# Mutating a nanobody against a bacterial GGDEF domain-containing protein

The starting design is a 119-residue nanobody that rests all three CDR loops, and part of its framework, against helices and neighbouring loops of a bacterial GGDEF domain-containing protein. Every structure and binding effect here is computed, and none is an experimental finding.

Target sequence, possibly a single domain: MAQIANLECFKLLIKHEIGELKRIKKDLNLDEHIPGVDNFSIVLLYSEFSLKDYLQSVVSSMRASDIIATLDNFILCLLPGTDKEGGIHLAEGIKDFLGERGYYIVITYPEDGSSYEELMASLELYSSSKGKRVPAL

Starting nanobody: QVQLQESGGGLVQAGGSLRLSCAASGTLTRHTLMGWYRQAPGKQREWVAGIAYNGRATYADFVKGRFTISRDNAKNTVFLQMNSLKPEDTAVYYCNRRDLDLYGGDDPWGKGTQVTVSS

Predicted starting complex, target first:
């Protein structure tokens, strides 16, 4: 099952994952993409429902390496080794289980940015282009 | 690749009951979320119910109290018991499957089964 984090821990884990992936690639002199290893996705899923009653069912269905946090009406997921298609798959699965009509946003390292700041800029761009609220990360 | 096969649809009078089944070709695991959707002609597909591996179920507001979702993990099968059926329940019913440990997309949908409720 996934690990539950508070928001500050969730943000730190994003920064840590970026740092580790960059270190590993540099130290091992790896130029090529390594599927399932050298990427991660962040899912931000908005829900109008109280998620407390169902959160544990979601957590128990996710992988042990996955991190979940909540902020206001958002479920936040950090998915190591997961590309954008995989992040969308998880977001749709949560929506299907909850019947949630809310939106979600998937931000993927390195596709959407190669630093924490670039990833947050991509999130802001998706938010403004879609007219959708996002949590402050 | 996992395939889903819905069955149990048919023609029923208002107030009647039907039990839909969804057989999965692959094993249902602790990571597998299953659900039911429906689509009436000219309308968008709408969510009906969902179920987690441990049997925790969720329902759309319009079907609470009339429909019950369940799963038999040993038989790789999910069910939708539909009671007190109304003409408004007429639709093609689809099951879907999402495995939250799979980070890539197979089609999560079955082919559907027709439910027709006459007045």
């Amino acid at each position: 099952m996934a690990q539950i984090a508070n928001l500050e821990c969730f943000k730190l884990l994003i920064k840590h994952e970026i740092g580790e992936l960059k270190r590993i690639k540099k130290d091992l002199n790896l130029d090529e993409h390594i599927p399932g290893v050298d990427n991660f996705s962040i899912v931000l899923l908005y829900s109008e429902f109280s998620l407390k009653d169902y959160l544990q069912s979601v957590v128990s269905s996710m992988r042990a390496s996955d991190i979940i946090a909540t902020l206001d009406n958002f479920i936040l997921c950090l998915l190591p080794g997961t590309d954008k298609e995989g992040g969308i798959h998880l977001a749709e699965g949560i929506k299907d289980f909850l019947g949630e009509r809310g939106y979600y946003i998937v931000i993927t390292y390195p596709e959407d940015g190669s630093s924490y700041e670039e990833l947050m800029a991509s999130l802001e761009l998706y938010s403004s282009s879609k007219g959708k609220r996002v949590p402050a990360l | 690749q996992v395939q889903l096969q819905e069955s149990g649809g048919g023609l029923v009078q208002a107030g009647g009951s039907l039990r839909l089944s969804c057989a999965a070709s692959g094993t249902l695991t602790r990571h597998t979320l299953m659900g039911w959707y429906r689509q009436a002609p000219g309308k968008q597909r709408e969510w009906v119910a969902g179920i987690a591996y441990n049997g925790r179920a969720t329902y759309a507001d319009f079907v609470k109290g009339r429909f019950t979702i369940s799963r038999d993990n040993a038989k790789n099968t999910v069910f939708l018991q539909m009671n007190s059926l109304k003409p408004e329940d007429t639709a093609v019913y689809y099951c879907n499957r999402r495995d939250l440990d799979l980070y890539g997309g197979d089609d999560p949908w079955g082919k559907g089964t027709q439910v027709t409720v006459s007045s």

Numbering is sequential along each chain, not an antibody scheme. Residues belong to the binder unless marked as the target's.

CDR1 meets target Ser60 and Ser61, while CDR2 lies against target Tyr54 and Phe97. Framework residues Tyr37 and Trp47 hydrogen-bond to target Asp96. CDR3 spans from target Arg63 to the helix carrying target His89.

## 1. R56I and Y103R

Suppose you are deciding whether to order the R56I, Y103R mutant. Should you expect better or worse binding than from the starting design?

Prediction: Better; binding improves, and both mutations carry forward. In CDR2, Ile56 stays against target Tyr54 but gives up a hydrogen bond to the backbone of target Asp53. In CDR3, Arg103 keeps the tyrosine's contacts with target Arg63 and Gly86, and adds a salt bridge to target Asp66, a hydrogen bond to target Thr82 and packing against target Leu90.

Arg103 sits near the like charge of target Arg63, which a new salt bridge from Asp101 may offset. This mutant alone cannot divide the credit between its mutations.

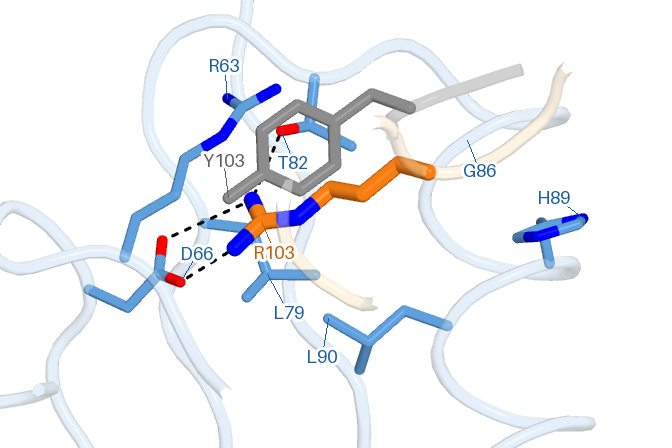
Y103R, with the old side chain gray, the new one orange and target residues blue, including Arg63, Asp66, Thr82 and Leu90. In every panel, a dashed line is a polar contact in that particular model; only those that persist from model to model count as bonds in the text.

## 2. D106E

Would you estimate that D106E improves, impairs or maintains binding?

Prediction: It likely maintains binding, and the best design so far is unchanged. Neither acidic side chain at this CDR3 position holds a lasting contact with the target, so the extra length seems to matter little.

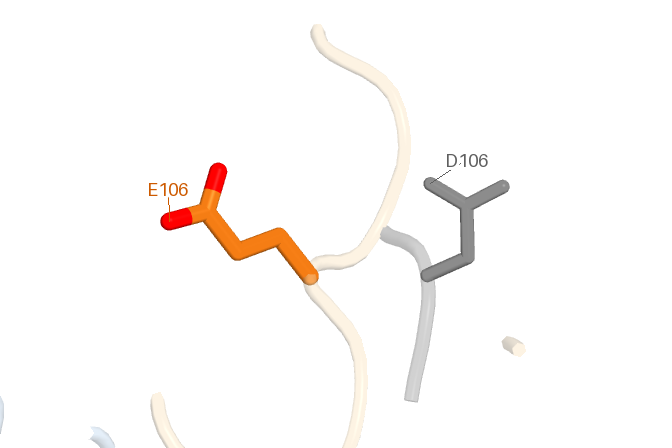
D106E, with no target residue near enough to draw.

## 3. D101N and R103Y

True or false: compared with the best design so far, D101N with R103Y changes predicted binding very little?

Prediction: False; binding deteriorates, and the pair is dropped. Asp101 has a salt bridge and a backbone hydrogen bond to target Arg63, whereas Asn101 only grazes it. Tyr103 hydrogen-bonds to that same residue but loses the links to target Asp66, Thr82, Gly86 and Leu90. The polar network thins at both positions, so either mutation could contribute.

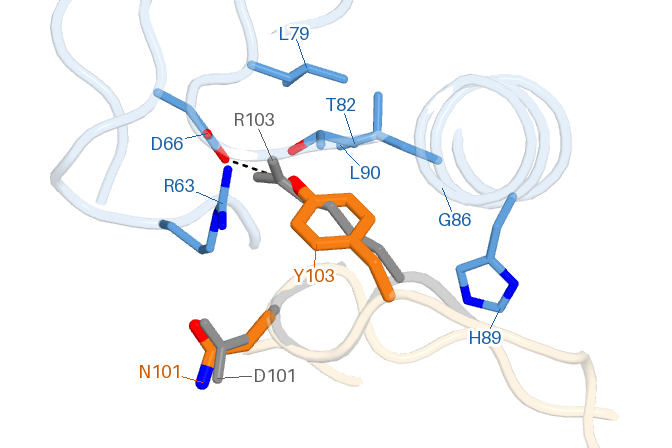
R103Y and D101N, with target Arg63, Asp66, Thr82 and Gly86.

## 4. R98Y and D106E

Judge the R98Y, D106E mutant: does modelled binding drop?

Prediction: No, it climbs, and both mutations are kept. Arg98 in CDR3 touches target Gly93 and forms a salt bridge with target Asp96. Tyr98 trades that bridge for a hydrogen bond and lies along target His89, Glu92, Gly93 and Asp96. The backbone of Asp99 also gains a hydrogen bond to target His89.

Glu106 still has no stable contact and is neutral alone, so the tyrosine probably brings the gain. A helical glycine leaves an open patch that a flat ring may cover well.

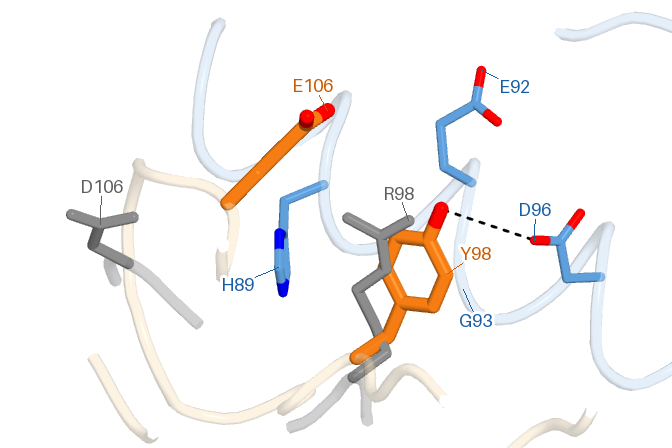
R98Y and D106E, with target His89, Glu92, Gly93 and Asp96.

## 5. N54L

If you order N54L, should you expect it to bind better or worse than the best design so far?

Prediction: Far worse; binding drops sharply, and Asn54 stays. This CDR2 asparagine hydrogen-bonds to target Ser57, which a leucine side chain cannot do. That loss is a plausible cause, but the mutant cannot be placed reliably on the target, so its contacts are unknown.

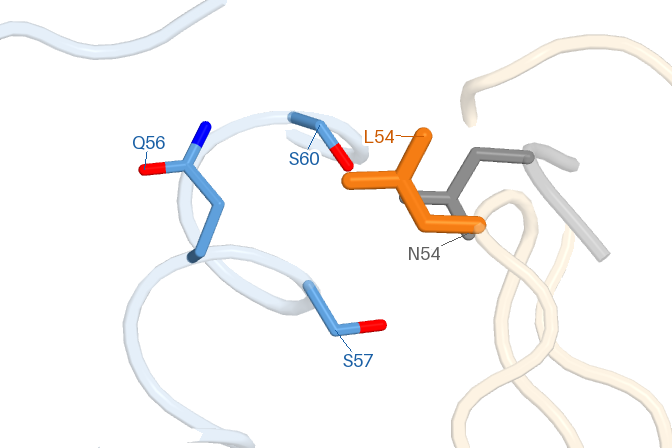
N54L, with target Gln56, Ser57 and Ser60.

## 6. G50L and I56V

Is G50L with I56V likely to improve, impair or maintain binding?

Prediction: It likely impairs binding severely, and neither mutation is kept. Val56 touches target Tyr54 as the isoleucine does. Gly50 only brushes target Phe97, whereas Leu50 presses against target Asp96 and Phe97, and both Tyr37 and Trp47 lose their hydrogen bonds to target Asp96. The added bulk may displace these framework contacts, although its effect is not isolated.

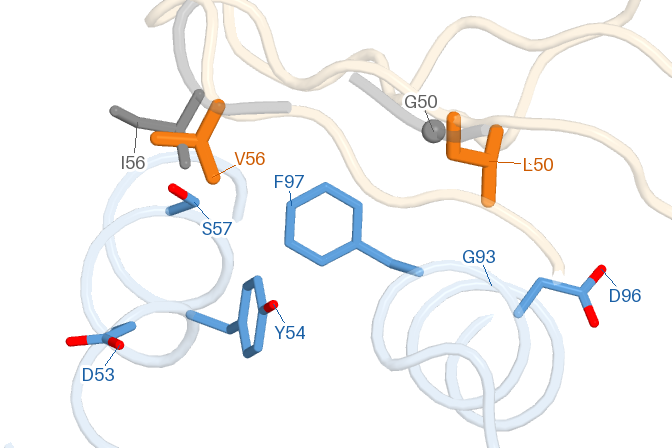
G50L and I56V, with target Tyr54, Asp96 and Phe97.

## 7. R103Y

True or false: R103Y on its own makes little difference to computed binding?

Prediction: False; binding deteriorates greatly, so Arg103 remains. In the best design so far, it lies against target Arg63 and hydrogen-bonds to target Thr82. The tyrosine mutant has no dependable binding geometry to inspect. This single reversal suggests that a long, positive hydrogen-bond donor suits the site despite the nearby like charge, and that Y103R contributes to the first mutant's gain.

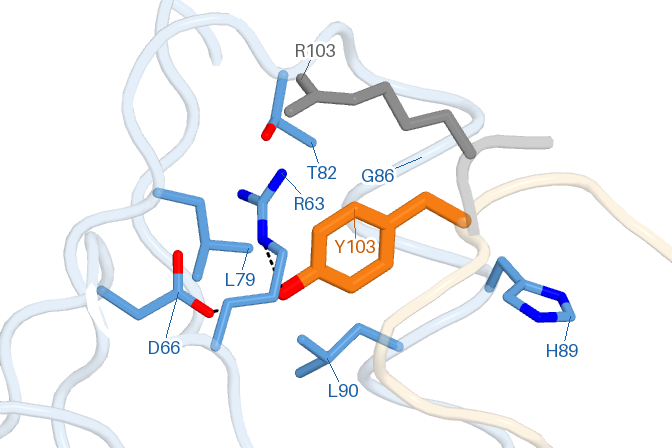
R103Y, with target Arg63, Asp66, Thr82 and Leu90.

## 8. R30I and Y98R

Consider R30I with Y98R: does predicted binding fall?

Prediction: Yes, it falls, and the pair is set aside. Arg30 in CDR1 hardly reaches the target, while Ile30 makes a backbone hydrogen bond to target Ser61. Arg98 restores the salt bridge to target Asp96 but loses the packing against target His89 and Glu92, and Asp99 loses its backbone bond to target His89. R30I confounds the comparison, but the result fits a preference for ring coverage at position 98.

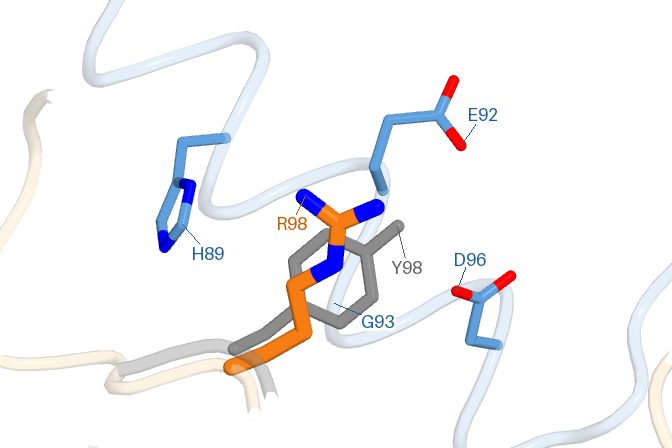
Y98R, with target His89, Glu92, Gly93 and Asp96.

## 9. L33M and D101E

You are weighing an order for the L33M, D101E mutant. Is its expected binding better or worse?

Prediction: Worse; binding drops, and neither mutation carries forward. Met33 in CDR1 keeps the leucine's contact with target Phe97 and also reaches target Val58. Glu101 retains packing and a backbone hydrogen bond with target Arg63 but loses the salt bridge. Elsewhere, Arg30 gains a backbone bond to target Ser61, and Asn54 settles against target Ser57. These mixed changes do not clearly explain the drop.

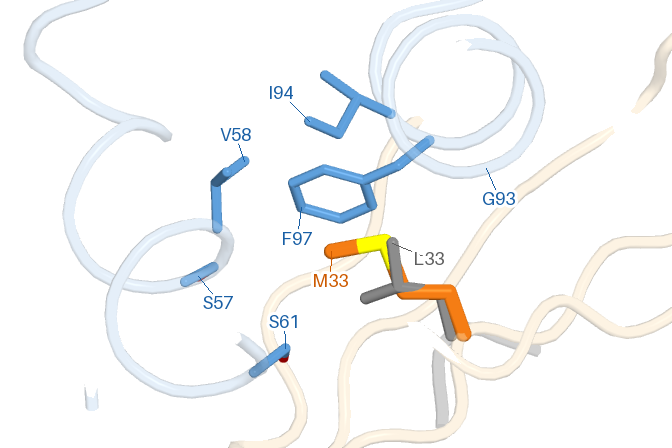
L33M, with target Val58, Ser61, Ile94 and Phe97.

## 10. G105H

What is your estimate for G105H: improved, impaired or maintained binding?

Prediction: Likely maintained, and the mutation is not adopted. Gly105 in CDR3 makes a backbone hydrogen bond to target His89, which His105 merely skims. Asp99 loses its backbone bond to that residue too, suggesting that neither bond is essential.

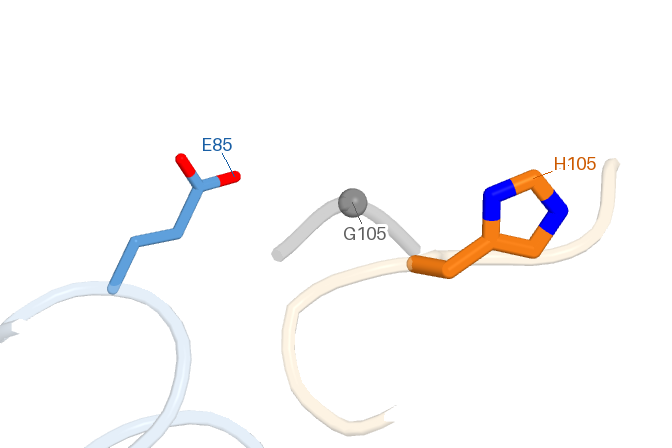
G105H, with target Glu85.

## 11. G105P

True or false: G105P leaves modelled binding about where it is?

Prediction: False; binding improves, and this becomes the best design so far. As with histidine, the backbone bonds from positions 99 and 105 to target His89 disappear. Tyr98 also stops resting against target Asp96, while Leu100 gains a hydrophobic contact with target Ile94. Proline itself scarcely meets the target, so it may help by restricting the backbone to a favorable loop shape, which histidine would not enforce.

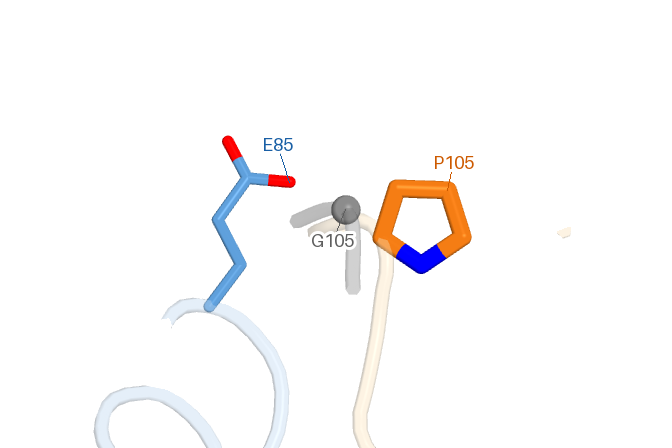
G105P, with target Glu85.

## 12. D101A

Judge D101A: does computed binding drop?

Prediction: No, it holds steady, and the design keeps Asp101. Alanine loses the salt bridge and packing with target Arg63 but preserves the backbone hydrogen bond. The charge pair therefore seems dispensable, and its loss alone is unlikely to explain the mutants containing D101N or D101E.

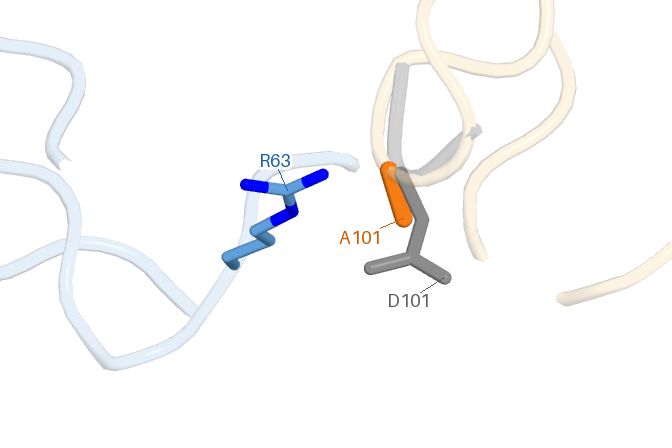
D101A, with target Arg63.

## 13. H31R and I51V

Before ordering H31R with I51V, would you expect better or worse binding than from the best design so far?

Prediction: Much worse, and both mutations are discarded. Arg31 still touches target Ser61 but lacks the histidine's hydrogen bond to its backbone. Position 51 has only glancing contact with target Phe97 either way. Leu100 loses target Ile94, although Asp99 regains its backbone bond to target His89. The missing CDR1 bond is a reasonable suspect, but the pair cannot establish that.

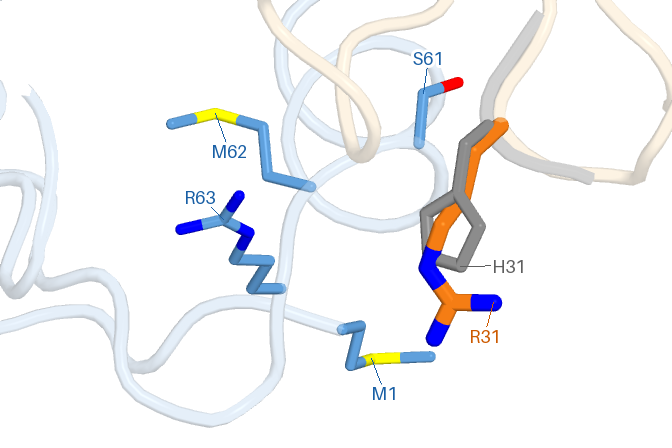
H31R, with target Ser61, Met62 and Arg63.

## 14. R30K and R103L

Do you expect R30K with R103L to improve, impair or maintain binding?

Prediction: It likely impairs binding heavily, and the pair is rejected. No trustworthy bound arrangement emerges. R30K conserves the charge of a marginal contact, whereas leucine cannot reproduce the bonds from Arg103 to target Asp66 and Thr82. Given the R103Y result, position 103 is the likelier cause.

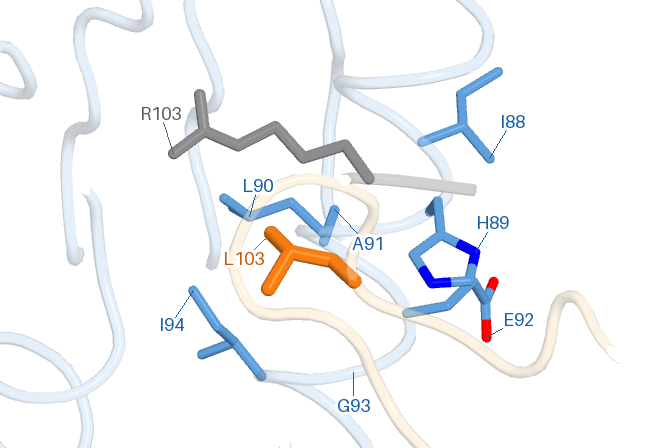
R103L, with the mutant overlaid on the earlier design's pose, alongside target His89, Leu90, Gly93 and Ile94.

## 15. H31Q

True or false: H31Q has very little effect on predicted binding?

Prediction: False; binding deteriorates steeply, and His31 stays. Like arginine, glutamine remains against target Ser61 without hydrogen-bonding to its backbone. A new backbone bond from Gly104 to target His89 does not make up the difference. Both replacements can donate hydrogen bonds, so the histidine ring's geometry is probably what matters.

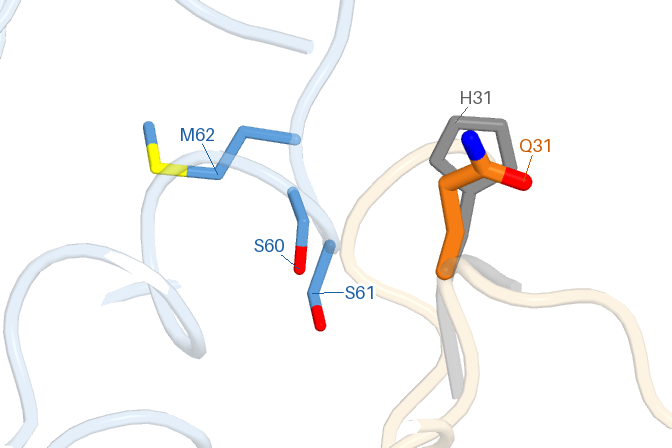
H31Q, with target Ser60, Ser61 and Met62.

## 16. Y98L

Consider Y98L: does modelled binding decline?

Prediction: Yes, by a wide margin, so Tyr98 is retained. Leucine keeps contact with target His89 and Gly93 but exchanges target Glu92 for target Leu90. Leu100 loses target Ile94 and Arg103 loses target Gly86, while Gly104 gains a backbone bond to target His89. Hydrophobicity alone seems insufficient; the flat ring may also help seat the rest of CDR3.

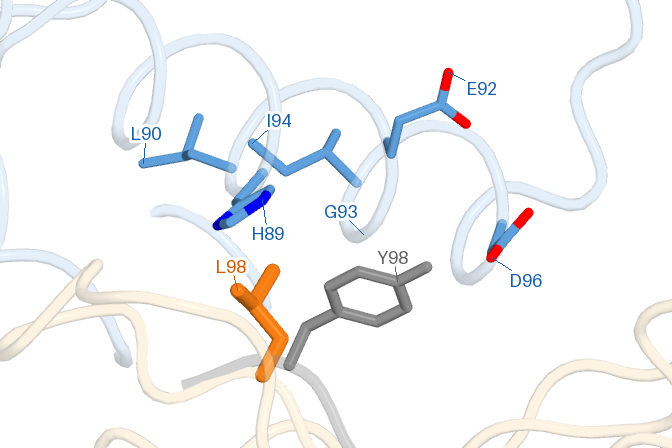
Y98L, with target His89, Leu90, Glu92 and Gly93.

## What the predictions favor for this target

The best design overall carries R56I, R98Y, Y103R, G105P and D106E. It is predicted to bind far better than the starting design, with a confidently modelled interface.

Final sequence: QVQLQESGGGLVQAGGSLRLSCAASGTLTRHTLMGWYRQAPGKQREWVAGIAYNGIATYADFVKGRFTISRDNAKNTVFLQMNSLKPEDTAVYYCNRYDLDLRGPEDPWGKGTQVTVSS

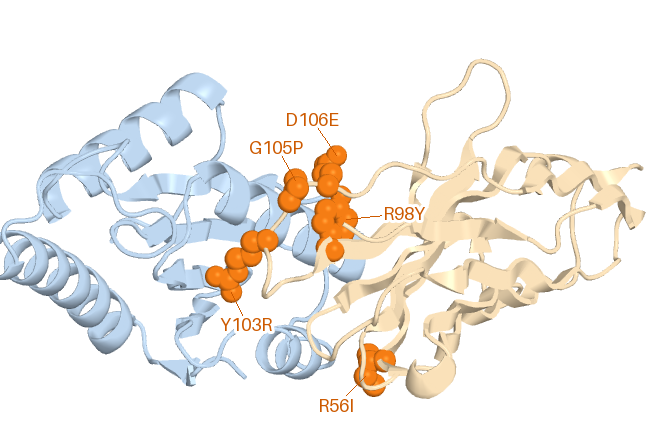
The whole final complex, with the target pale blue, the binder pale orange and side chains that differ from the start as orange spheres.

In CDR3, the predictions favor arginine at 103, reaching target Asp66 and Thr82, and tyrosine at 98, covering the helix around target Gly93. They also favor proline at 105, perhaps for loop shape, with Leu100 against target Met62, Leu90 and Ile94. Position 101 tolerates alanine, and position 106 accepts either acidic residue.

Outside CDR3, they favor precise polar partners for the target's serines: His31 for target Ser61 and Asn54 for target Ser57. Leu33, Ala52, Ile56 and Thr58 supply packing around target Phe97, while Tyr37 and Trp47 meet target Asp96, though none of these is tested alone.

The predictions argue against replacing His31, Asn54, Tyr98 or Arg103 and, less certainly, against adding bulk at position 50.